The target is the HTH tetR-type domain-containing protein.

Target sequence (possibly one domain of the protein): MPPKTKFSRDTIIDAAFNIAMREGIYSITIRKVAEHLGSSIAPIYVNFTDVAELIQVVVQRIFAFSDEYLLSQDTGQPFHDIGVATLRFAREYPLLFRDMVMRPNPYLQHEPSEMNSLIDRMKTDPELADFTDEELMPILLKMRIFTLGLSVMTANGLLPEGFNDIEVMDSTSADIIAAARMRQKGEQL

Starting binder, a 65-residue minibinder: SSGMYLFAVFFMYDLPMGALANFKARYGPDGSEDTERAYQRLRRSAFEIFDRFVDRLERLLRRAQ

Every structure and every binding outcome here is computed, not measured, and any of them could be wrong.

Should Pro16Met/Leu61Phe be avoided in the binder?

Prediction: No, the pair boosts binding by a large margin over the starting design. Residue 16 sits in the binder's helix 1, where proline touches the target's Phe63 and methionine keeps that contact. Residue 61 is in helix 2. Leucine there touches target Pro78 and Phe79, while phenylalanine keeps only Phe79. Both new side chains are larger and still nonpolar, which probably suits these greasy neighbors, though the two effects are not separated. Both replacements carry forward, and this candidate becomes the incumbent, the best design so far.

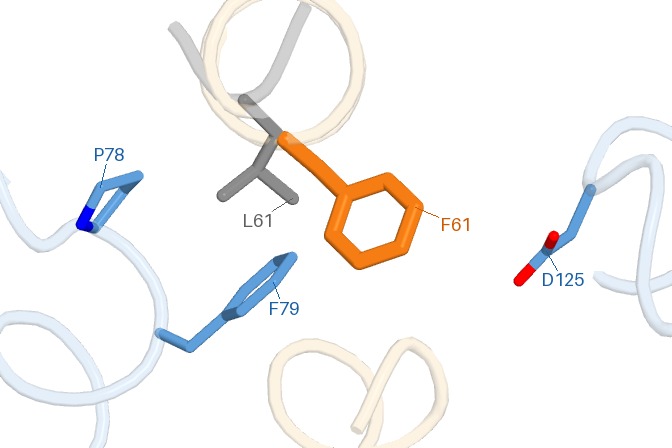
Leu61Phe in the binder, with the old side chain gray, the new one orange and target residues Pro78, Phe79 and Asp125 blue. Each close-up shows one of several predicted models, with close polar atoms joined by dashes; a bond that most other predictions lack is treated as absent in the text.

What happens to affinity for the target when Phe7Glu/Phe53Tyr is introduced into the binder?

Prediction: Affinity falls far below the incumbent's. In the incumbent, Phe7 on helix 1 lies against target Met143, Phe146, Met169 and Ser173, and Phe53 on helix 2 lies against Asp67, Leu70 and Leu71. The model finds no reliable placement for this candidate, so its new contacts can't be read. A charged glutamate among mostly nonpolar neighbors is a likely problem, but the pair is tested together. The incumbent stays.

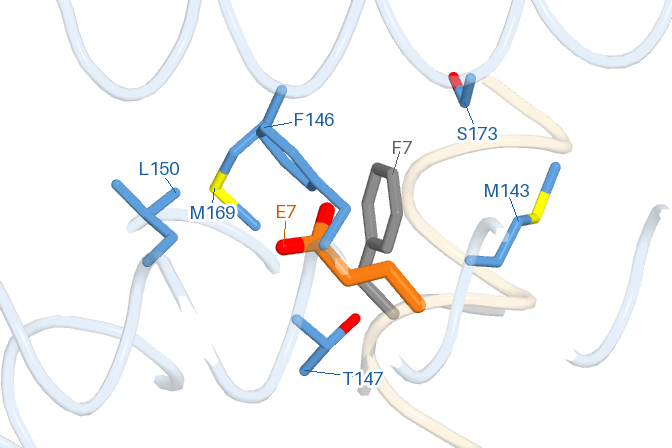
Phe7Glu laid onto the incumbent's pose, near target Met143, Phe146, Thr147, Leu150, Met169 and Ser173.

Explain how Phe11Leu/Tyr13Glu changes binding to the target.

Prediction: It erodes binding severely relative to the incumbent. Both positions are on the binder's helix 1. Phe11 fills a pocket lined by target Leu70, Thr86, Phe89, Phe97, Thr147 and Ser151, and Tyr13 rests on Leu118. No trustworthy pose emerges for the candidate, so neither new side chain can be placed. Losing two aromatic rings, one of them to a charged group, plausibly costs greasy contact. The incumbent is unchanged.

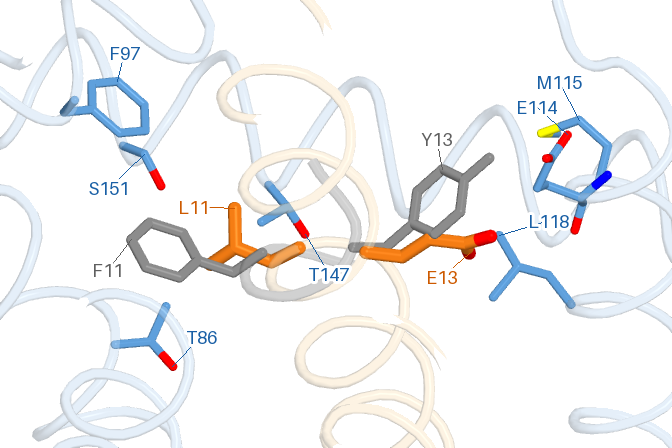
Phe11Leu and Tyr13Glu laid onto the incumbent's pose, near target Thr86, Phe97, Glu114, Met115, Leu118, Thr147 and Ser151.

Does Phe11Leu/Ala21Tyr hurt the binder's binding?

Prediction: Yes, it hurts binding, plainly though not drastically. This time the pose can be read. Leu11 keeps only Thr86 and Phe97 of the six target residues that Phe11 touches in the incumbent. Farther along helix 1, Tyr21 reaches Pro104, Asn105, Pro106 and Tyr107, but contact with Leu108 goes, as does the hydrogen bond from the binder's backbone at residue 21 to Asn105. The smaller leucine probably fills the pocket less well, although Ala21Tyr may share the blame. Neither replacement is kept.

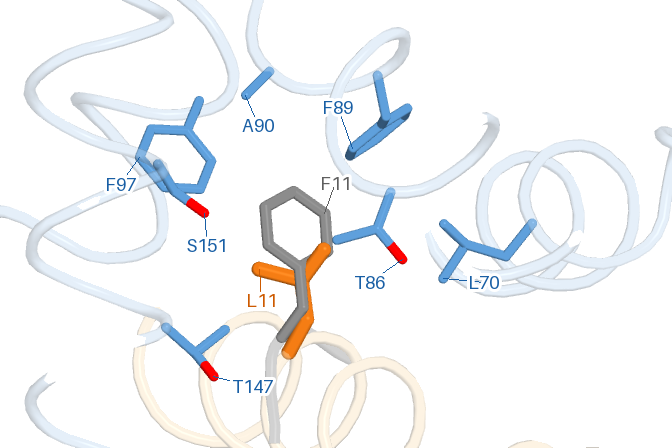
Phe11Leu in the binder, near target Leu70, Thr86, Phe89, Ala90, Phe97, Thr147 and Ser151.

Should Asn22Arg/Pro29Ser be avoided?

Prediction: Not necessarily; the pair is about neutral against the incumbent. Asn22, on helix 1, touches target Tyr26 and makes hydrogen bonds to that residue and to the backbone of Asp99. Arg22 still touches Tyr26 but loses both bonds and comes close to the target's Arg103, a like charge. Pro29, in the loop between the helices, has only a marginal contact with Tyr107, and Ser29 has no lasting one. The contacts alone would suggest a cost, so they don't explain the even result. The incumbent stays.

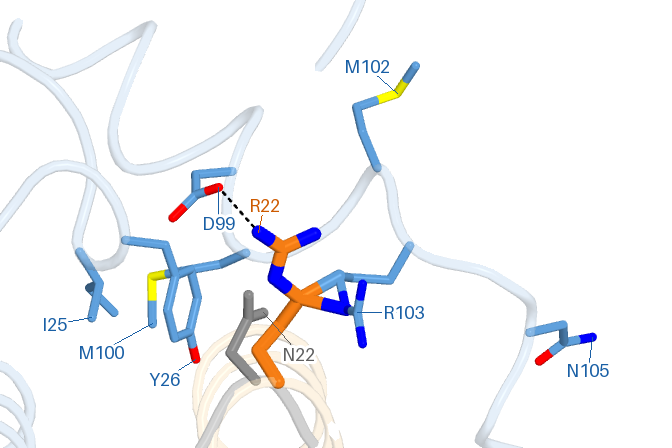
Asn22Arg in the binder, near target Ile25, Tyr26, Asp99, Met100, Met102, Arg103 and Asn105.

What happens to affinity for the target when Gly3Ala/Asp14Glu is introduced into the binder?

Prediction: Affinity holds steady, level with the incumbent. Both residues are on helix 1. Asp14 forms a salt bridge with target Arg144 and touches Leu148, and Glu14 does both as well. Position 3 has only slight contacts with the target, whether glycine or alanine. Keeping the negative charge opposite Arg144 likely accounts for much of the tolerance at residue 14. With no gain to show, the candidate is set aside.

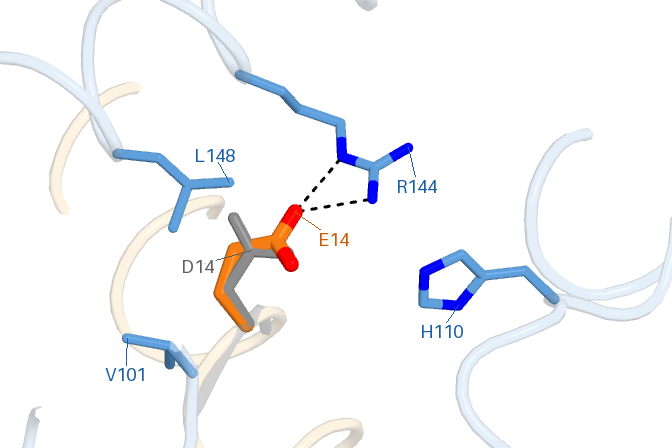
Asp14Glu in the binder, near target Val101, His110, Arg144 and Leu148.

Explain how Tyr27Val/Phe53Ala changes binding to the target.

Prediction: It erodes binding by a large margin. In the incumbent, Tyr27 near the end of helix 1 covers target Val51, Ala52 and Ile55, while Phe53 on helix 2 covers Asp67, Leu70 and Leu71. The candidate has no dependable pose, so the remaining contacts are unknown. Both replacements shrink an aromatic side chain, and the lost bulk may leave these surfaces poorly filled. Which loss matters more can't be told, and the incumbent is retained.

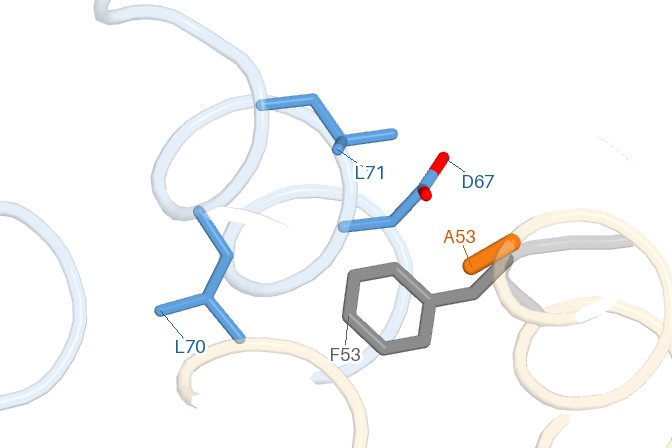
Phe53Ala laid onto the incumbent's pose, near target Asp67, Leu70 and Leu71.

Does Tyr5Glu/Arg43Tyr hurt the binder's binding?

Prediction: Yes, it hurts binding badly compared with the incumbent. Tyr5 on helix 1 makes a hydrogen bond to target Asp125, and Arg43 on helix 2 holds a salt bridge with target Glu114. The model can't settle the candidate's pose. Still, the charges read poorly: Glu5 would bring a negative group toward an aspartate, and Tyr43 has no positive charge to offer Glu114. That is a reasonable inference for the pair, not proof for either member. Neither goes forward.

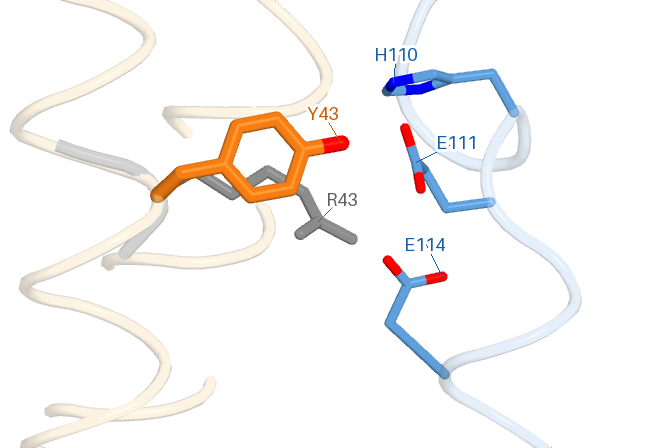
Arg43Tyr laid onto the incumbent's pose, near target His110, Glu111 and Glu114.

Should Ser1Ile/Ala25Ser be avoided?

Prediction: Yes, binding drops, a clear loss but not an extreme one. Ser1, at the binder's flexible start, hydrogen-bonds to target Ser173 and, through its backbone, to Asp170. Ile1 gives up both bonds and rests on Phe79 instead. On helix 1, Ser25 keeps Ala25's contact with Tyr107 and adds a hydrogen bond to Tyr26. Swapping a polar side chain for a greasy one at residue 1 may be the costly step, but the two aren't tested apart. The incumbent holds.

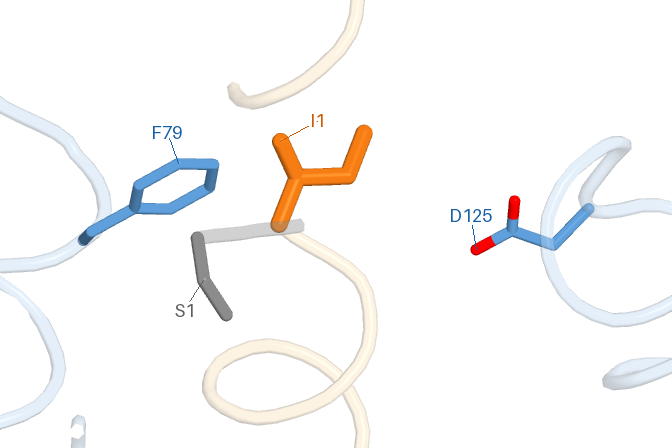
Ser1Ile, with the old binder laid onto the new pose, near target Phe79 and Asp125.

What happens to affinity for the target when Lys24Glu/Arg56Ala is introduced into the binder?

Prediction: Affinity falls far below the incumbent's. Lys24 on helix 1 lies against target Tyr107. Arg56 on helix 2 pairs its charge with target Asp67 and also touches Leu71. No reliable pose is available for the candidate. Alanine can't form a salt bridge, so the loss of the Asp67 pairing is a likely contributor, while the share due to the charge reversal at residue 24 stays open. The incumbent is unchanged.

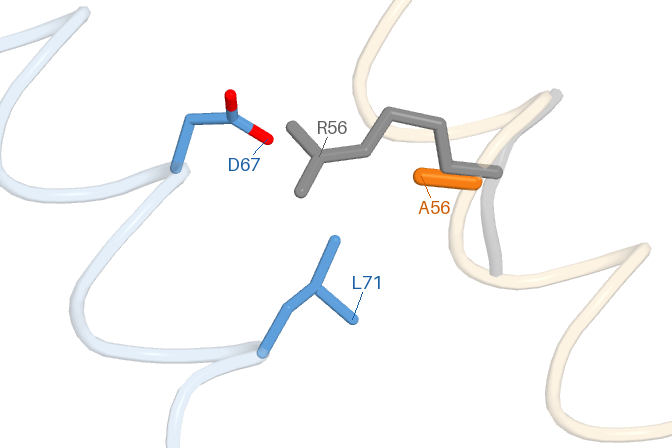
Arg56Ala laid onto the incumbent's pose, near target Asp67 and Leu71.

Explain how Phe10Leu/Ala25Ile changes binding to the target.

Prediction: It boosts binding, a plain gain over the incumbent. On helix 1, Leu10 keeps Phe10's contacts with target Leu118, Met143 and Arg144 and drops only Leu140. Ile25 keeps Ala25's contact with Tyr107 and adds Pro106. The larger, nonpolar isoleucine probably covers this patch better than alanine does, but the pair shares the credit. Both replacements carry forward into a new incumbent, which also holds Met16 and Phe61.

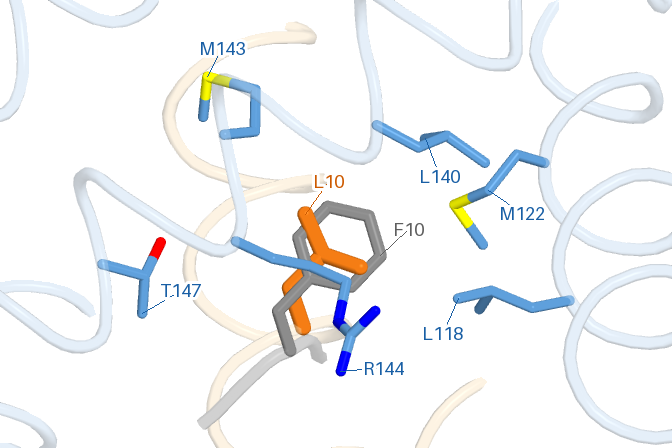
Phe10Leu in the binder, near target Leu118, Met122, Leu140, Met143, Arg144 and Thr147.

Does Leu15Glu/Ala38Glu hurt the binder's binding?

Prediction: Yes, it hurts binding heavily. Leu15 on helix 1 sits among target Phe89, Phe97 and Met100, all nonpolar. Ala38, early in helix 2, touches Gln56. The candidate's pose is too uncertain to show where either glutamate goes. Placing a negative charge in the greasy surroundings of residue 15 is the likelier fault, though Ala38Glu can't be cleared. The incumbent stays as it is.

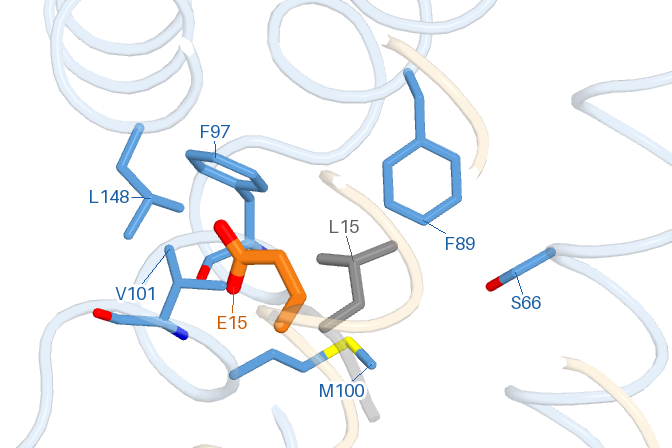
Leu15Glu laid onto the incumbent's pose, near target Ser66, Phe89, Phe97, Met100, Val101 and Leu148.

Should Leu42Val/Phe53Tyr be avoided?

Prediction: Yes, binding drops far below the incumbent's. Both residues are on helix 2, and here the pose is readable. Tyr53 touches the same target residues as Phe53: Asp67, Leu70 and Leu71. Val42 keeps Val59 and gains Gln56, but loses Gln60 and Phe63. The shorter valine and the added polar group on tyrosine may each cost something, yet contacts this similar don't explain so large a fall. Neither replacement is adopted.

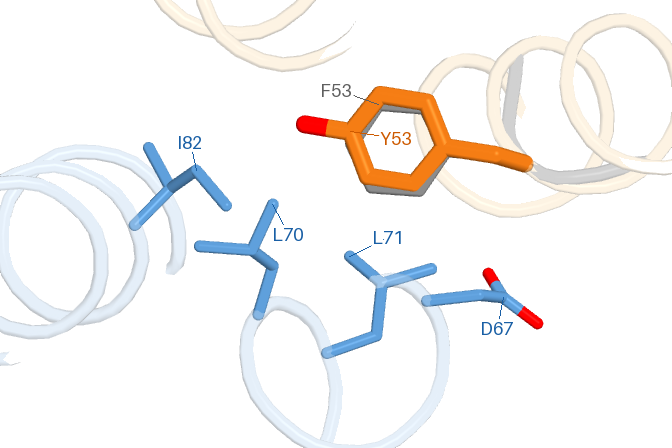
Phe53Tyr in the binder, near target Asp67, Leu70, Leu71 and Ile82.

What happens to affinity for the target when Lys24Phe/Arg41Phe is introduced into the binder?

Prediction: Affinity falls sharply against the incumbent. Lys24 touches target Tyr107 from helix 1, and Arg41 on helix 2 makes a hydrogen bond to target Gln56. The candidate gets no dependable pose. Phenylalanine can't replace the hydrogen bond that Arg41 makes through its side chain, which may be part of the cost. Whether residue 24 adds to it is unresolved, and the incumbent remains.

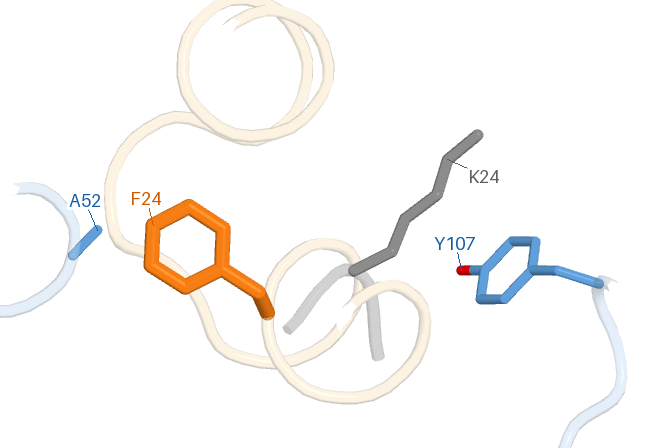
Lys24Phe laid onto the incumbent's pose, near target Ala52 and Tyr107.

Explain how Ala46Met/Phe61Ser changes binding to the target.

Prediction: It leaves binding about as it is. On helix 2, Met46 keeps Ala46's contact with target Phe63 and adds Val59. Farther along, Phe61 covers Pro78, Phe79 and Ile82, whereas Ser61 has little more than a graze against Phe79. A larger greasy side chain at residue 46 may offset the loss at residue 61, but the pair can't show it. The incumbent keeps Ala46 and Phe61.

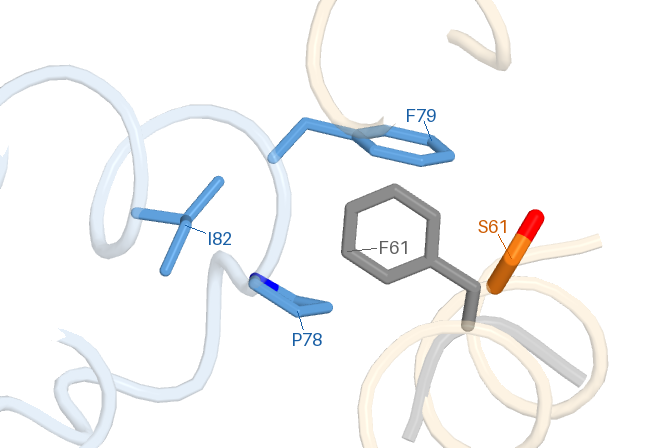
Phe61Ser in the binder, near target Pro78, Phe79 and Ile82.

Does Ala19Thr/Ile49Val hurt the binder's binding?

Prediction: No, it helps, with a plain gain over the incumbent. On helix 1, Ala19 touches target Phe63 and Met100; Thr19 keeps Phe63, gives up Met100 and adds Val59 and Ile62. On helix 2, Val49 holds the same contacts as Ile49, with Phe63 and Asp67. The extra size of threonine probably helps it reach more of the target, although Ile49Val may contribute too. Both replacements carry forward, and this candidate is the new incumbent.

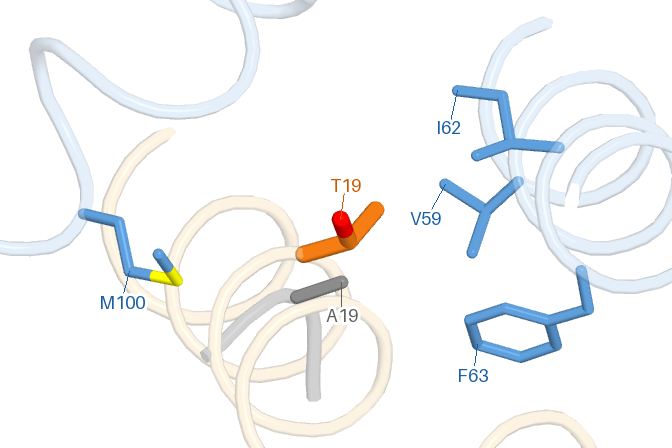
Ala19Thr in the binder, near target Val59, Ile62, Phe63 and Met100.

Should Thr19Val/Glu58His be avoided?

Prediction: Not necessarily; it's neutral, with binding about equal to the incumbent's. Val19 touches the same target residues as Thr19: Val59, Ile62 and Phe63. The two side chains are similar in size, which fits an even result there. On helix 2, Glu58 has a salt bridge with target Arg121 and a hydrogen bond to Thr124, and His58 keeps neither. The contacts don't explain why that loss carries no visible cost. The incumbent stands.

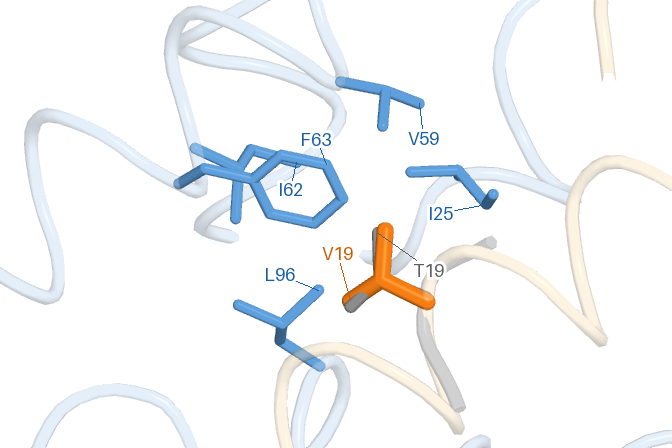
Thr19Val in the binder, near target Ile25, Val59, Ile62, Phe63 and Leu96.

The best design overall is therefore the one carrying Pro16Met, Leu61Phe, Phe10Leu, Ala25Ile, Ala19Thr and Ile49Val, and it is predicted to bind far better than the starting design.

Final binder: SSGMYLFAVLFMYDLMMGTLANFKIRYGPDGSEDTERAYQRLRRSAFEVFDRFVDRLERLFRRAQ

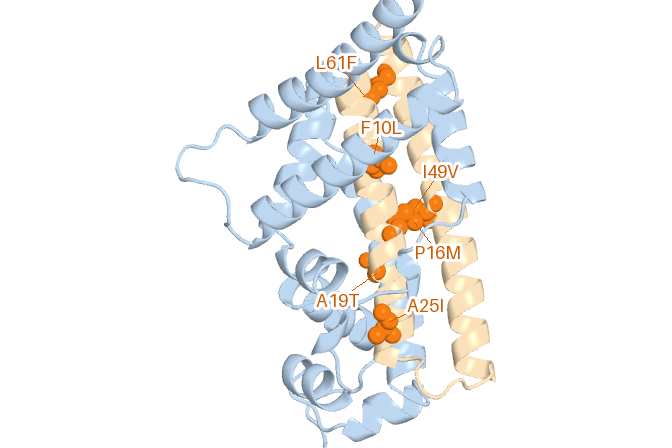
The whole final complex, target pale blue and binder pale orange, with side chains that differ from the start shown as orange spheres.

What the predictions favor for this target is a two-helix binder with a greasy core and charges matched around it. On helix 1, Phe7, Phe11 and Leu15 face mostly nonpolar target surface. Candidates that put glutamate at 7 or 15, or leucine at 11, all lose, though always alongside a second replacement. Residue 10 accepts leucine, and residue 19 accepts threonine or valine against Val59, Ile62 and Phe63. At residue 25, isoleucine appears in a gain and serine in a loss, which hints at a nonpolar preference near Tyr107.

On helix 2, Phe53 is the position to leave alone: tyrosine twice and alanine once all come with large losses, again in pairs. Phe61 looks less critical, since serine there, together with Met46, is neutral.

Charge wants its opposite. Asp14 or Glu14 suits target Arg144, Arg43 suits Glu114, and Arg56 suits Asp67. Lys24 is best kept, as both glutamate and phenylalanine there accompany large losses. Glu58 seems more forgiving than its contacts suggest.

The things to avoid are a charge buried among the target's phenylalanines and methionines, a shrunken aromatic at a filled pocket, and a lost or reversed charge opposite a charged partner. Because every candidate here changes two residues at once, testing single replacements is the sensible way to firm up these lessons.